Biochemist: The target is a DUF2218 domain-containing protein: MYSKSVNYKFTSFTSAKIAAGHCTEYLSRHVVKLEMTSLTITVSKESEVSISANFDDISNLKKFDGLVSSLVSELRDAFDFKENNKSSVCVFNYQKETTVDTVKLN

The starting binder is a nanobody, numbered sequentially along its chain: EVQLVESGGGLVQPGRSLTLSCAASGFTVSTYLFGWYRQAPGKQRELVAAIFRGATVSADSVKGRFTISRDNAKNSIYLQMNSLRPEDTALYYCARDNYNSDDEDTVWGQGTQVTVSS

Structure prediction before any mutation:
């Protein structure tokens, strides 16, 4: 299992909230097509948006990198932010199966 | 020439609804970040709601009552205001905003007054 981690540090919490919403709208459409085993998007009070996506097939992780490049280009039209990206091999994964929660950013 | 023109303000009773409109000219609304802001007398201008592509955010004070939307065919941004309260009384502005420090000045409309009173 391969993991892609993307972190964006915005200039304000408001910017981070708007951007996280767009990241969600943009990436969630591709979960099935890219066969993501998980997709998690979070926003922090420190104005950071974190995206974590897992894949069984590294070729799909590479396709995901293309989507992230387009997403960054769209975000740069309206926001300043610092980015940090990492690709990793997953060495442990636990997931509780009882619920799938979505928190609205409104 | 880039312009934003607000409309739809007025005097309404508490608990009623209004829809504000923001007509854009000189550019296409589809890719820009837009915000509705409001300013009451003696107070700072505050963000009420923002939209970027398909994503929206609202201020806590209006969450669940106000909804921002975009109609690309009409080149317009809207603010649906439900369950209006006297504290929502303010001058409401539409803005093409930019949290990017590099490039474009915020474009403001002239504002439309909303007064919520018995």
């Amino acid at each position: 299992m391969y993991s892609k981690s993307v972190n964006y540090k915005f200039t304000s919490f408001t910017s981070a909230k708007i951007a996280a919403g767009h990241c969600t709208e943009y990436l969630s459409r591709h979960v099935v097509k890219l066969e993501m085993t998980s997709l998690t998007i979070t926003v922090s009070k420190e104005s950071e948006v974190s995206i974590s996506a897992n894949f069984d097939d590294i070729s799909n992780l590479k396709k995901f990198d293309g989507l992230v490049s387009s997403l960054v280009s769209e975000l740069r039209d309206a926001f300043d932010f610092k980015e940090n990206n990492k690709s990793s091999v997953c060495v442990f994964n636990y997931q509780k199966e009882t619920t799938v929660d979505t928190v609205k950013l409104n | 020439e880039v312009q934003l023109v607000e409309s739809g303000g007025g005097l309404v009773q508490p608990g009623r609804s209004l829809t504000l409109s923001c007509a854009a000219s000189g550019f296409t609304v589809s890719t820009y970040l837009f915000g509705w802001y409001r300013q009451a007398p003696g107070k700072q201008r505050e963000l009420v709601a923002a939209i970027f592509r398909g994503a929206t955010v609202s201020a806590d004070s209006v969450k669940g009552r106000f909804t921002i939307s975009r109609d690309n065919a009409k080149n317009s941004i809207y603010l649906q205001m439900n369950s209006l309260r006297p504290e929502d009384t303010a001058l409401y502005y539409c803005a093409r905003d930019n949290y990017n420090s590099d490039d474009e000045d915020t474009v403001w409309g002239q504002g439309t007054q909303v007064t919520v009173s018995s």

Structural biologist: Every structure and binding outcome here is computed rather than measured.

Biochemist: What does F52Y+Y99S do to the nanobody?

Structural biologist: That mutant is predicted to bind far worse. Binder Tyr52 keeps the phenylalanine's contacts with target His22, Ala78 and Phe79, adding Ile18 and a hydrogen bond to the Glu74 backbone. Binder Ser99 loses the tyrosine's packing against target Ser15, and its neighbours lose backbone hydrogen bonds to target Ala78 and Asp80. Removing that ring may loosen CDR3, but the two substitutions cannot be judged separately.

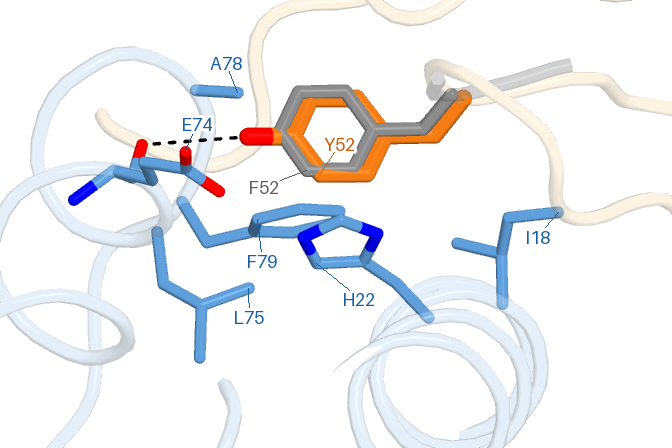
F52Y with the old side chain in gray, the new one in orange, and target residues including His22, Glu74 and Phe79 in blue. These views use one predicted model apiece and draw its polar contacts as dashes; some don't hold up in repeat predictions, and the text doesn't count them.

Biochemist: And R53L+D102Q, again on the starting design?

Structural biologist: Predicted affinity is far lower. Leucine cannot make the salt bridges from binder Arg53, in CDR2, to target Glu74 and Asp77, while binder Asp102, in CDR3, has no consistent contact to lose. The mutant has no reliable placement on the target, so the cause stays uncertain.

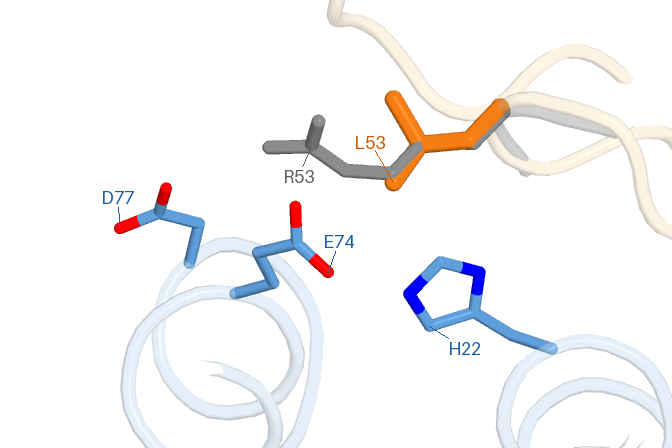
R53L beside target His22, Glu74 and Asp77.

Biochemist: What about F52W+N100W?

Structural biologist: It is expected to be a much weaker binder. Binder Phe52 and Asn100 both rest against target Ala78 and Phe79, and Asn100 also hydrogen-bonds to the target backbone. Two tryptophans may crowd this shared patch, though the modelled complex is too uncertain to show it.

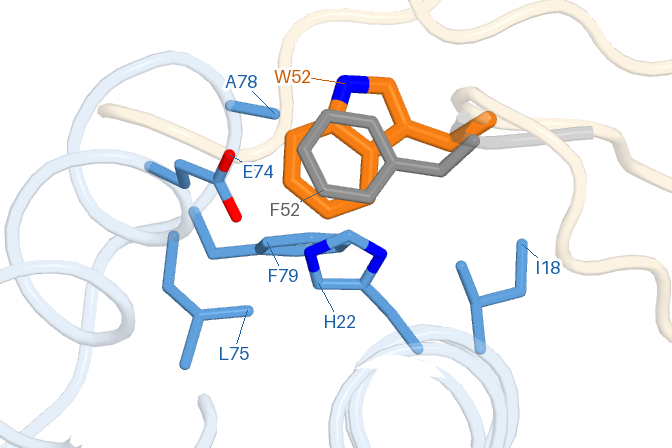
F52W among target Ile18, His22, Ala78 and Phe79.

Biochemist: How does L33G fare?

Structural biologist: The predicted effect is strongly negative. Binder Leu33, in CDR1, touches target Ile18, Ala78 and Phe79, and with glycine no dependable binding mode emerges. Removing the side chain probably leaves a gap over this hydrophobic patch and may make the loop more flexible.

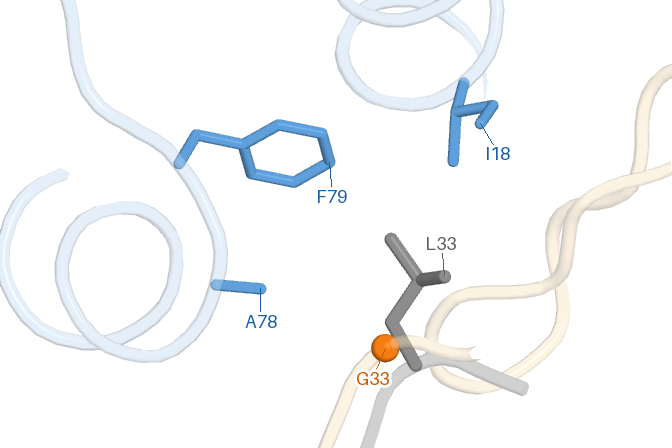
L33G with target Ile18, Ala78 and Phe79.

Biochemist: What happens with F52N?

Structural biologist: It is predicted to be highly deleterious. The binder gives up the CDR2 ring that lies against target His22, Ala78 and Phe79, and its position becomes uncertain. A small polar amide is presumably a poor match for that largely nonpolar surface.

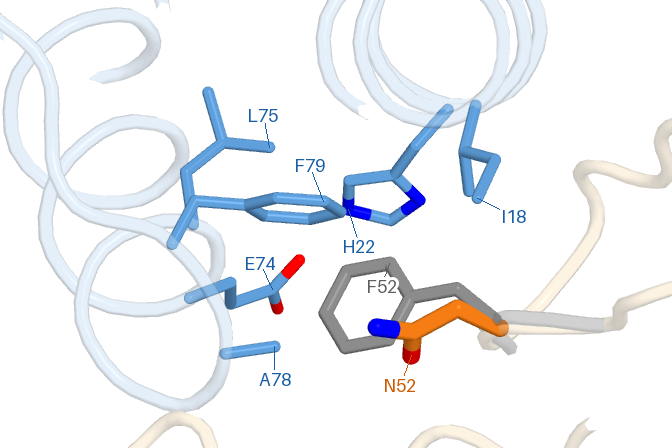
F52N, laid onto the earlier design's pose, near target His22, Ala78 and Phe79.

Biochemist: And R53K?

Structural biologist: This mutant is predicted to bind worse. Binder Lys53 still touches target His22 and pairs with Glu74, but loses the packing against Glu74 and the salt bridge to Asp77. Lysine keeps the charge, so arginine's broad, flat end may be what is missed.

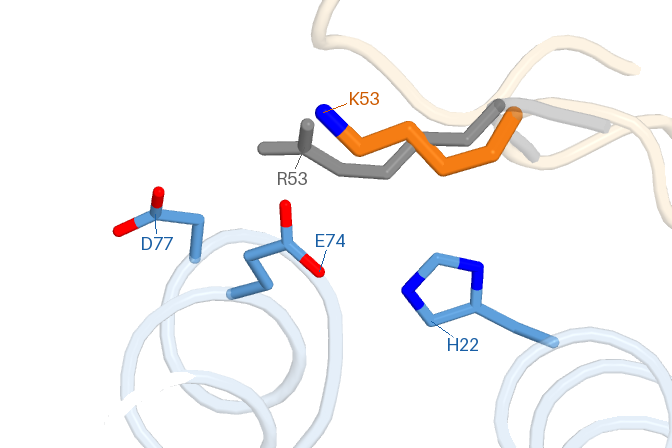
R53K alongside target His22, Glu74 and Asp77.

Biochemist: What comes of F52V+T56N?

Structural biologist: Predicted affinity is much lower. Both sites are in CDR2, where binder Phe52 is embedded in the interface and Thr56 makes no persistent contact. Valine may be too short to replace the ring, but the substitutions come together and give no trustworthy complex to inspect.

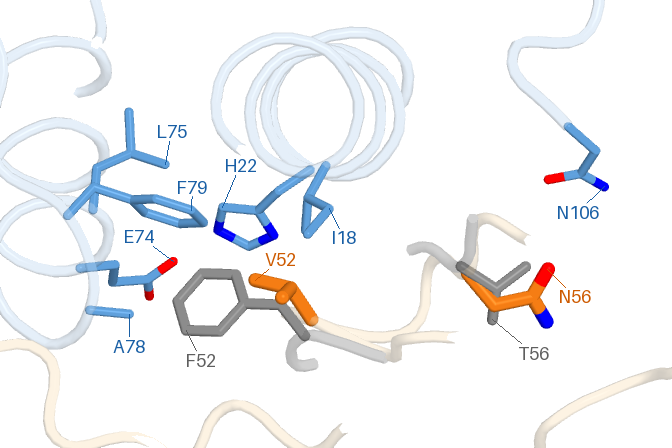
F52V+T56N, superimposed on the earlier design's pose, with target residues including His22, Phe79 and Asn106.

Biochemist: What does N98E do?

Structural biologist: It is predicted to bind far worse. Binder Asn98, in CDR3, only grazes target Asp77 and Ala78, and the mutant cannot be placed reliably, so contacts explain little. Repulsion between the new glutamate and target Asp77 is one possibility.

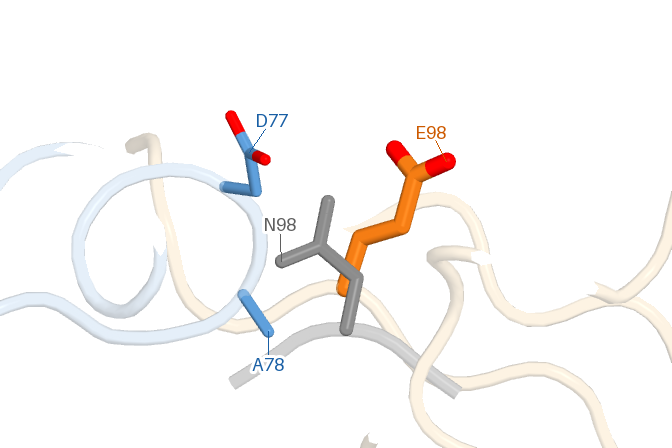
N98E near target Asp77 and Ala78.

Biochemist: How about R53Y?

Structural biologist: It is predicted to bind better and becomes the best design so far. Binder Tyr53 loses arginine's salt bridges but keeps its packing against target His22 and Glu74, while binder Phe52 gains contact with target Ile18. Together with the lysine mutant, this suggests that a broad, flat side chain matters more here than charge.

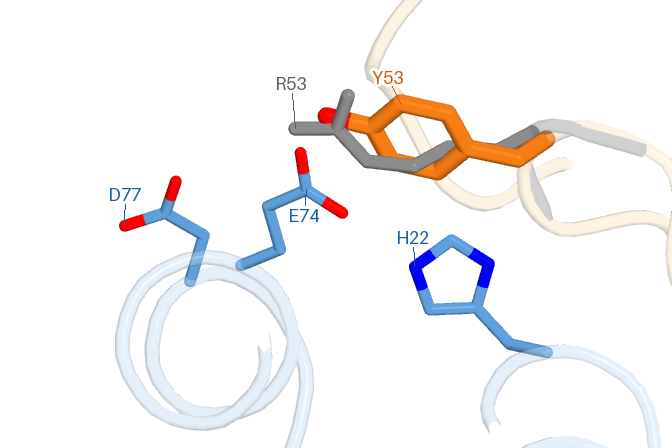
R53Y beside target His22, Glu74 and Asp77.

Biochemist: With R53Y carried forward, what does Y99N do?

Structural biologist: The predicted effect is negative. In the best design so far, binder Tyr99 lies against target Ser15, Ile18 and Phe79 and shares a backbone hydrogen bond with Ala78. Asparagine still touches Phe79 and hydrogen-bonds to Ser15, but loses the rest. The new bond apparently cannot repay the lost coverage.

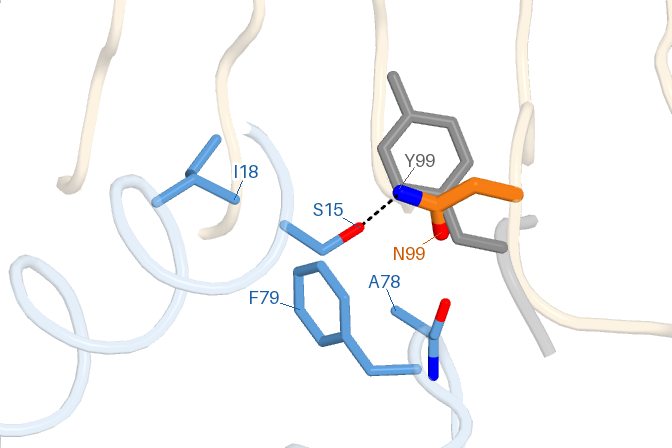
Y99N with target Ser15, Ile18, Ala78 and Phe79.

Biochemist: And N100R?

Structural biologist: Predicted affinity is higher, so it joins R53Y in the best design so far. Binder Asn100 touches target Phe79 and shares a backbone hydrogen bond with Ala78. Arginine trades that bond for others to the backbone of target Arg76 and Asp77, and lies along Asp77, Ala78, Phe79 and Asp80. Binder Asn98 also settles against target Ala78. A long, positive side chain plausibly suits the end of this helix, with its free carbonyls and nearby acids.

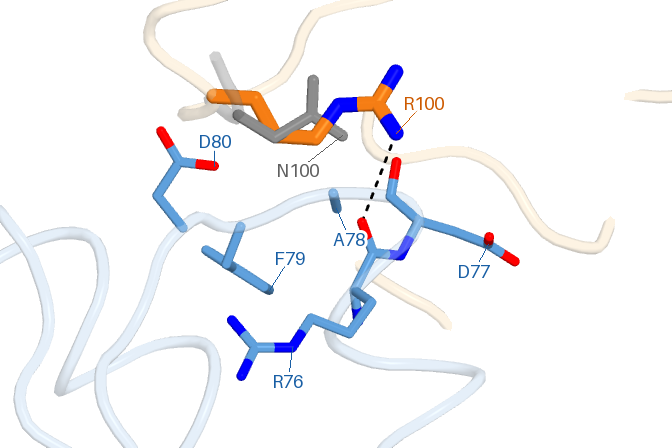
N100R with the target stretch from Arg76 to Asp80.

Biochemist: What is the effect of F52E on that design?

Structural biologist: It is predicted to be severely deleterious. Binder Phe52 contacts target Ile18, His22, Ala78 and Phe79, whereas the glutamate mutant finds no convincing position. Burying a carboxylate there would probably mean shedding its water for little in return.

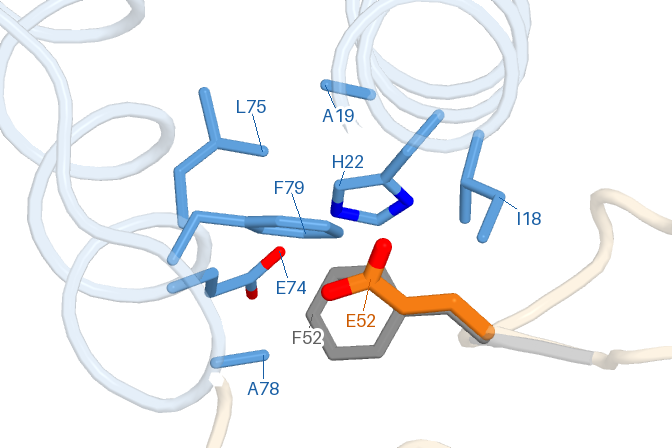
F52E, overlaid on the earlier design's pose, among target Ile18, His22, Ala78 and Phe79.

Biochemist: What about Y99W+D103N?

Structural biologist: This is expected to be a stronger binder, and both substitutions are carried forward. Binder Trp99 keeps the contacts with target Ser15 and Phe79 and the backbone bond to Ala78, and reaches Thr14 in place of Ile18. Binder Phe52 gains target Leu75, while binder Leu33 loses target Phe79. Binder residue 103 has no regular contact before or after, so the larger ring is a plausible cause, but no mutant isolates it.

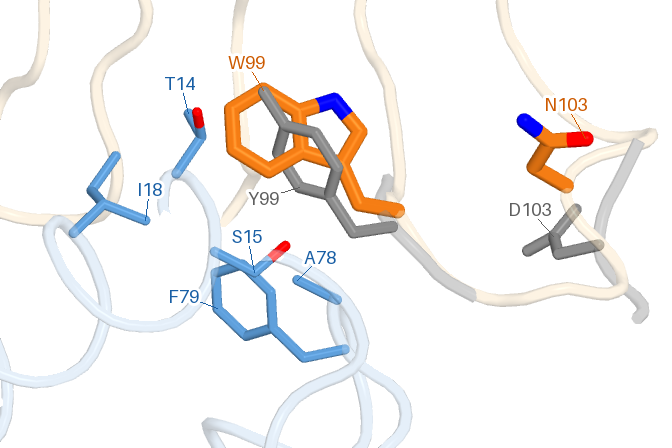
Y99W+D103N with target Thr14, Ser15, Ile18, Ala78 and Phe79.

Biochemist: How does S58Q compare?

Structural biologist: It is predicted to be neutral and is not kept. Binder Ser58, in CDR2, just brushes target Asn106, and glutamine makes no lasting contact. The position seems peripheral.

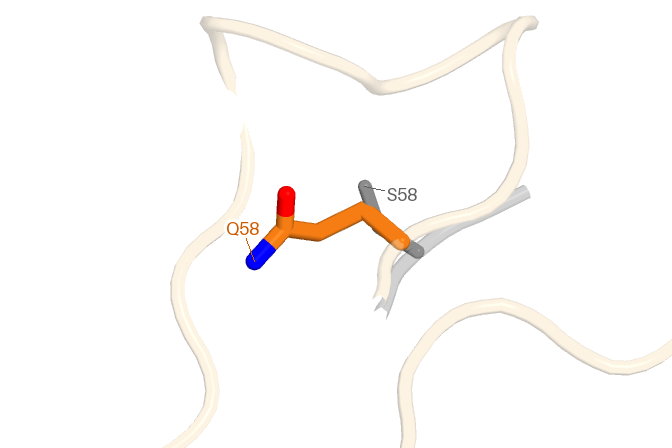
S58Q, with no target residue close enough to be drawn.

Biochemist: And R100D?

Structural biologist: Predicted affinity is lower. Binder Asp100 touches target Phe79 and Asp80 and regains the backbone bond to Ala78, but loses arginine's bonds to Arg76 and Asp77. It also puts a negative charge close to target Asp80, which probably adds repulsion.

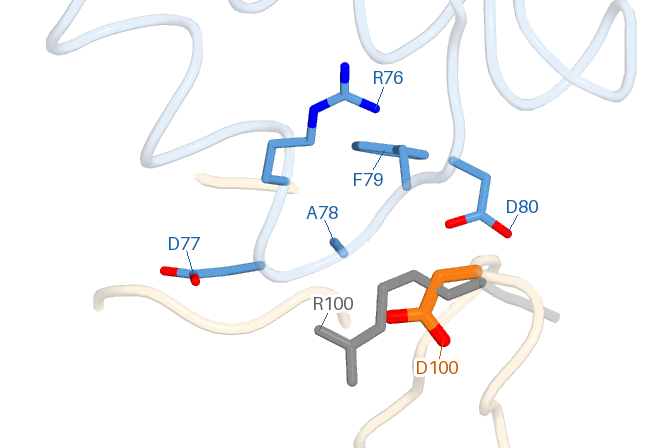
R100D with the target stretch from Arg76 to Asp80.

Biochemist: What does G54R do?

Structural biologist: Predicted affinity is about the same, so glycine stays. Binder Gly54, in CDR2, hydrogen-bonds through its backbone to target Glu25, whereas arginine lies against that residue and forms a salt bridge. The exchange looks roughly even, perhaps because ordering a flexible side chain has its own cost.

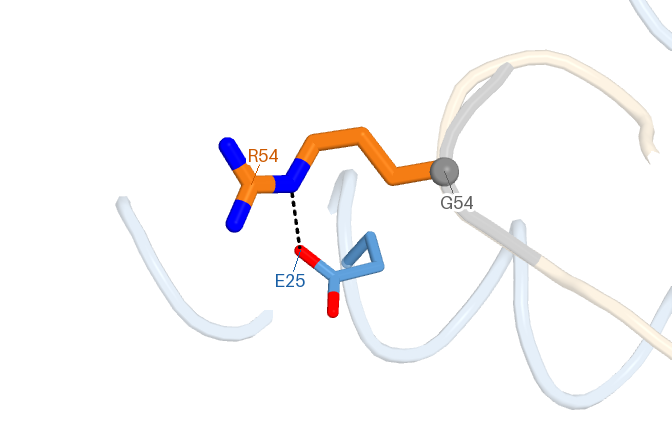
G54R next to target Glu25.

Biochemist: What happens with W99I?

Structural biologist: It is predicted to bind much worse. Binder Ile99 retains target Phe79 and the backbone bond to Ala78, but no longer reaches Thr14 or Ser15. Binder Gly54 also loses its bond to target Glu25, and binder Asn98 its contact with target Ala78. Hydrophobicity alone seems insufficient without a large ring's reach.

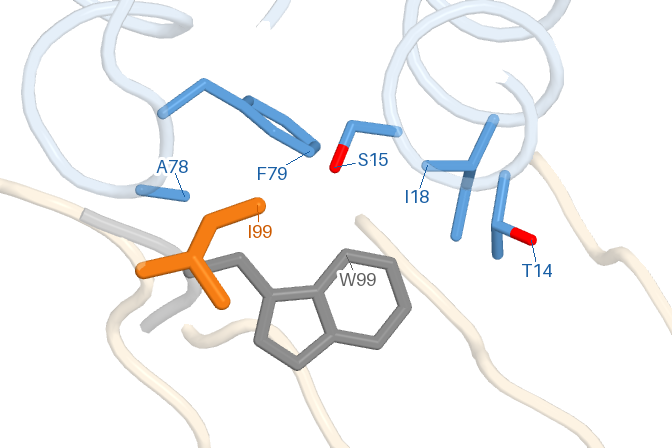
W99I with target Thr14, Ser15, Ile18, Ala78 and Phe79.

Biochemist: And Y53S?

Structural biologist: The predicted effect is large and negative. Binder Tyr53 rests against target His22 and Glu74, while serine scarcely reaches His22. Binder Phe52 also loses target Leu75, so the tyrosine may both cover the surface and help seat its neighbour.

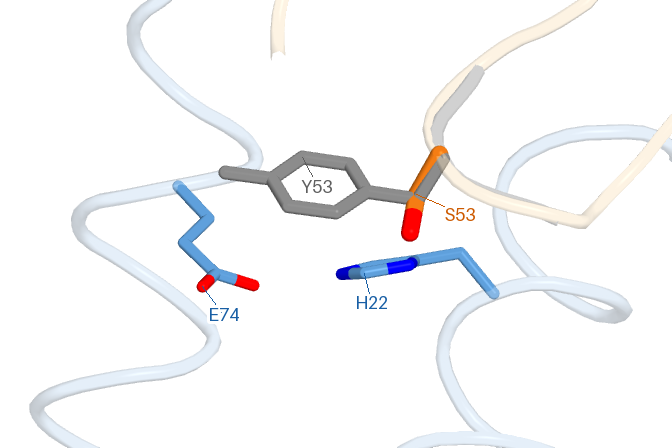
Y53S beside target His22 and Glu74.

Biochemist: Which design comes out best overall?

Structural biologist: The one carrying R53Y+Y99W+N100R+D103N, which has a confidently modelled interface and is predicted to bind far better than the start.

Its sequence is: EVQLVESGGGLVQPGRSLTLSCAASGFTVSTYLFGWYRQAPGKQRELVAAIFYGATVSADSVKGRFTISRDNAKNSIYLQMNSLRPEDTALYYCARDNWRSDNEDTVWGQGTQVTVSS

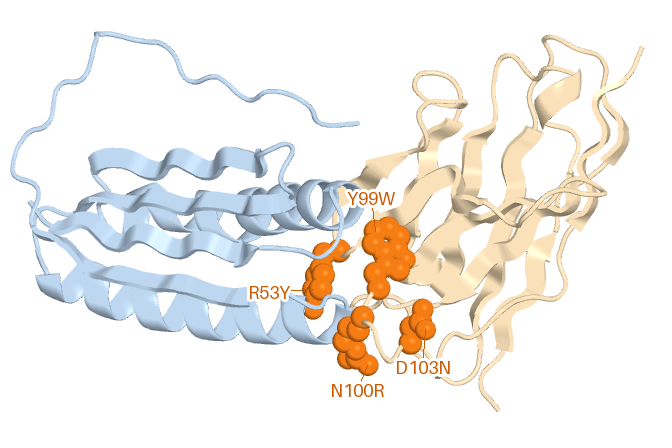
The whole final complex, with the target in pale blue, the binder in pale orange and the side chains that differ from the start as orange spheres.

Biochemist: What does this target want from a binder?

Structural biologist: The predictions favor aromatic coverage across two target helices, one bearing Ser15, Ile18 and His22, the other Glu74, Leu75 and Ala78, with Phe79 just beyond. Binder Phe52 sits at the centre, and every mutant replacing it is expected to bind far worse, though only asparagine and glutamate appear as single substitutions. Tyrosine is favored at binder position 53, spanning target His22 and Glu74, and a large aromatic at 99, spanning target Ser15 and Phe79.

At binder position 100, the predictions favor arginine, which bonds to the end of the target helix between Asp77 and Asp80. Around this core, binder Leu33, Ala55 and Val57 add nonpolar packing, while binder Gly54 and Ser101 hydrogen-bond to target Glu25 and Asp80, respectively.

The predictions disfavor removing the side chain at binder position 33, shrinking those at 53 or 99, putting small polar or acidic residues at 52, and placing acids at 98 or 100. A salt bridge alone brings no assured gain in predicted affinity, and broad side chains that fit the surface appear to count for more.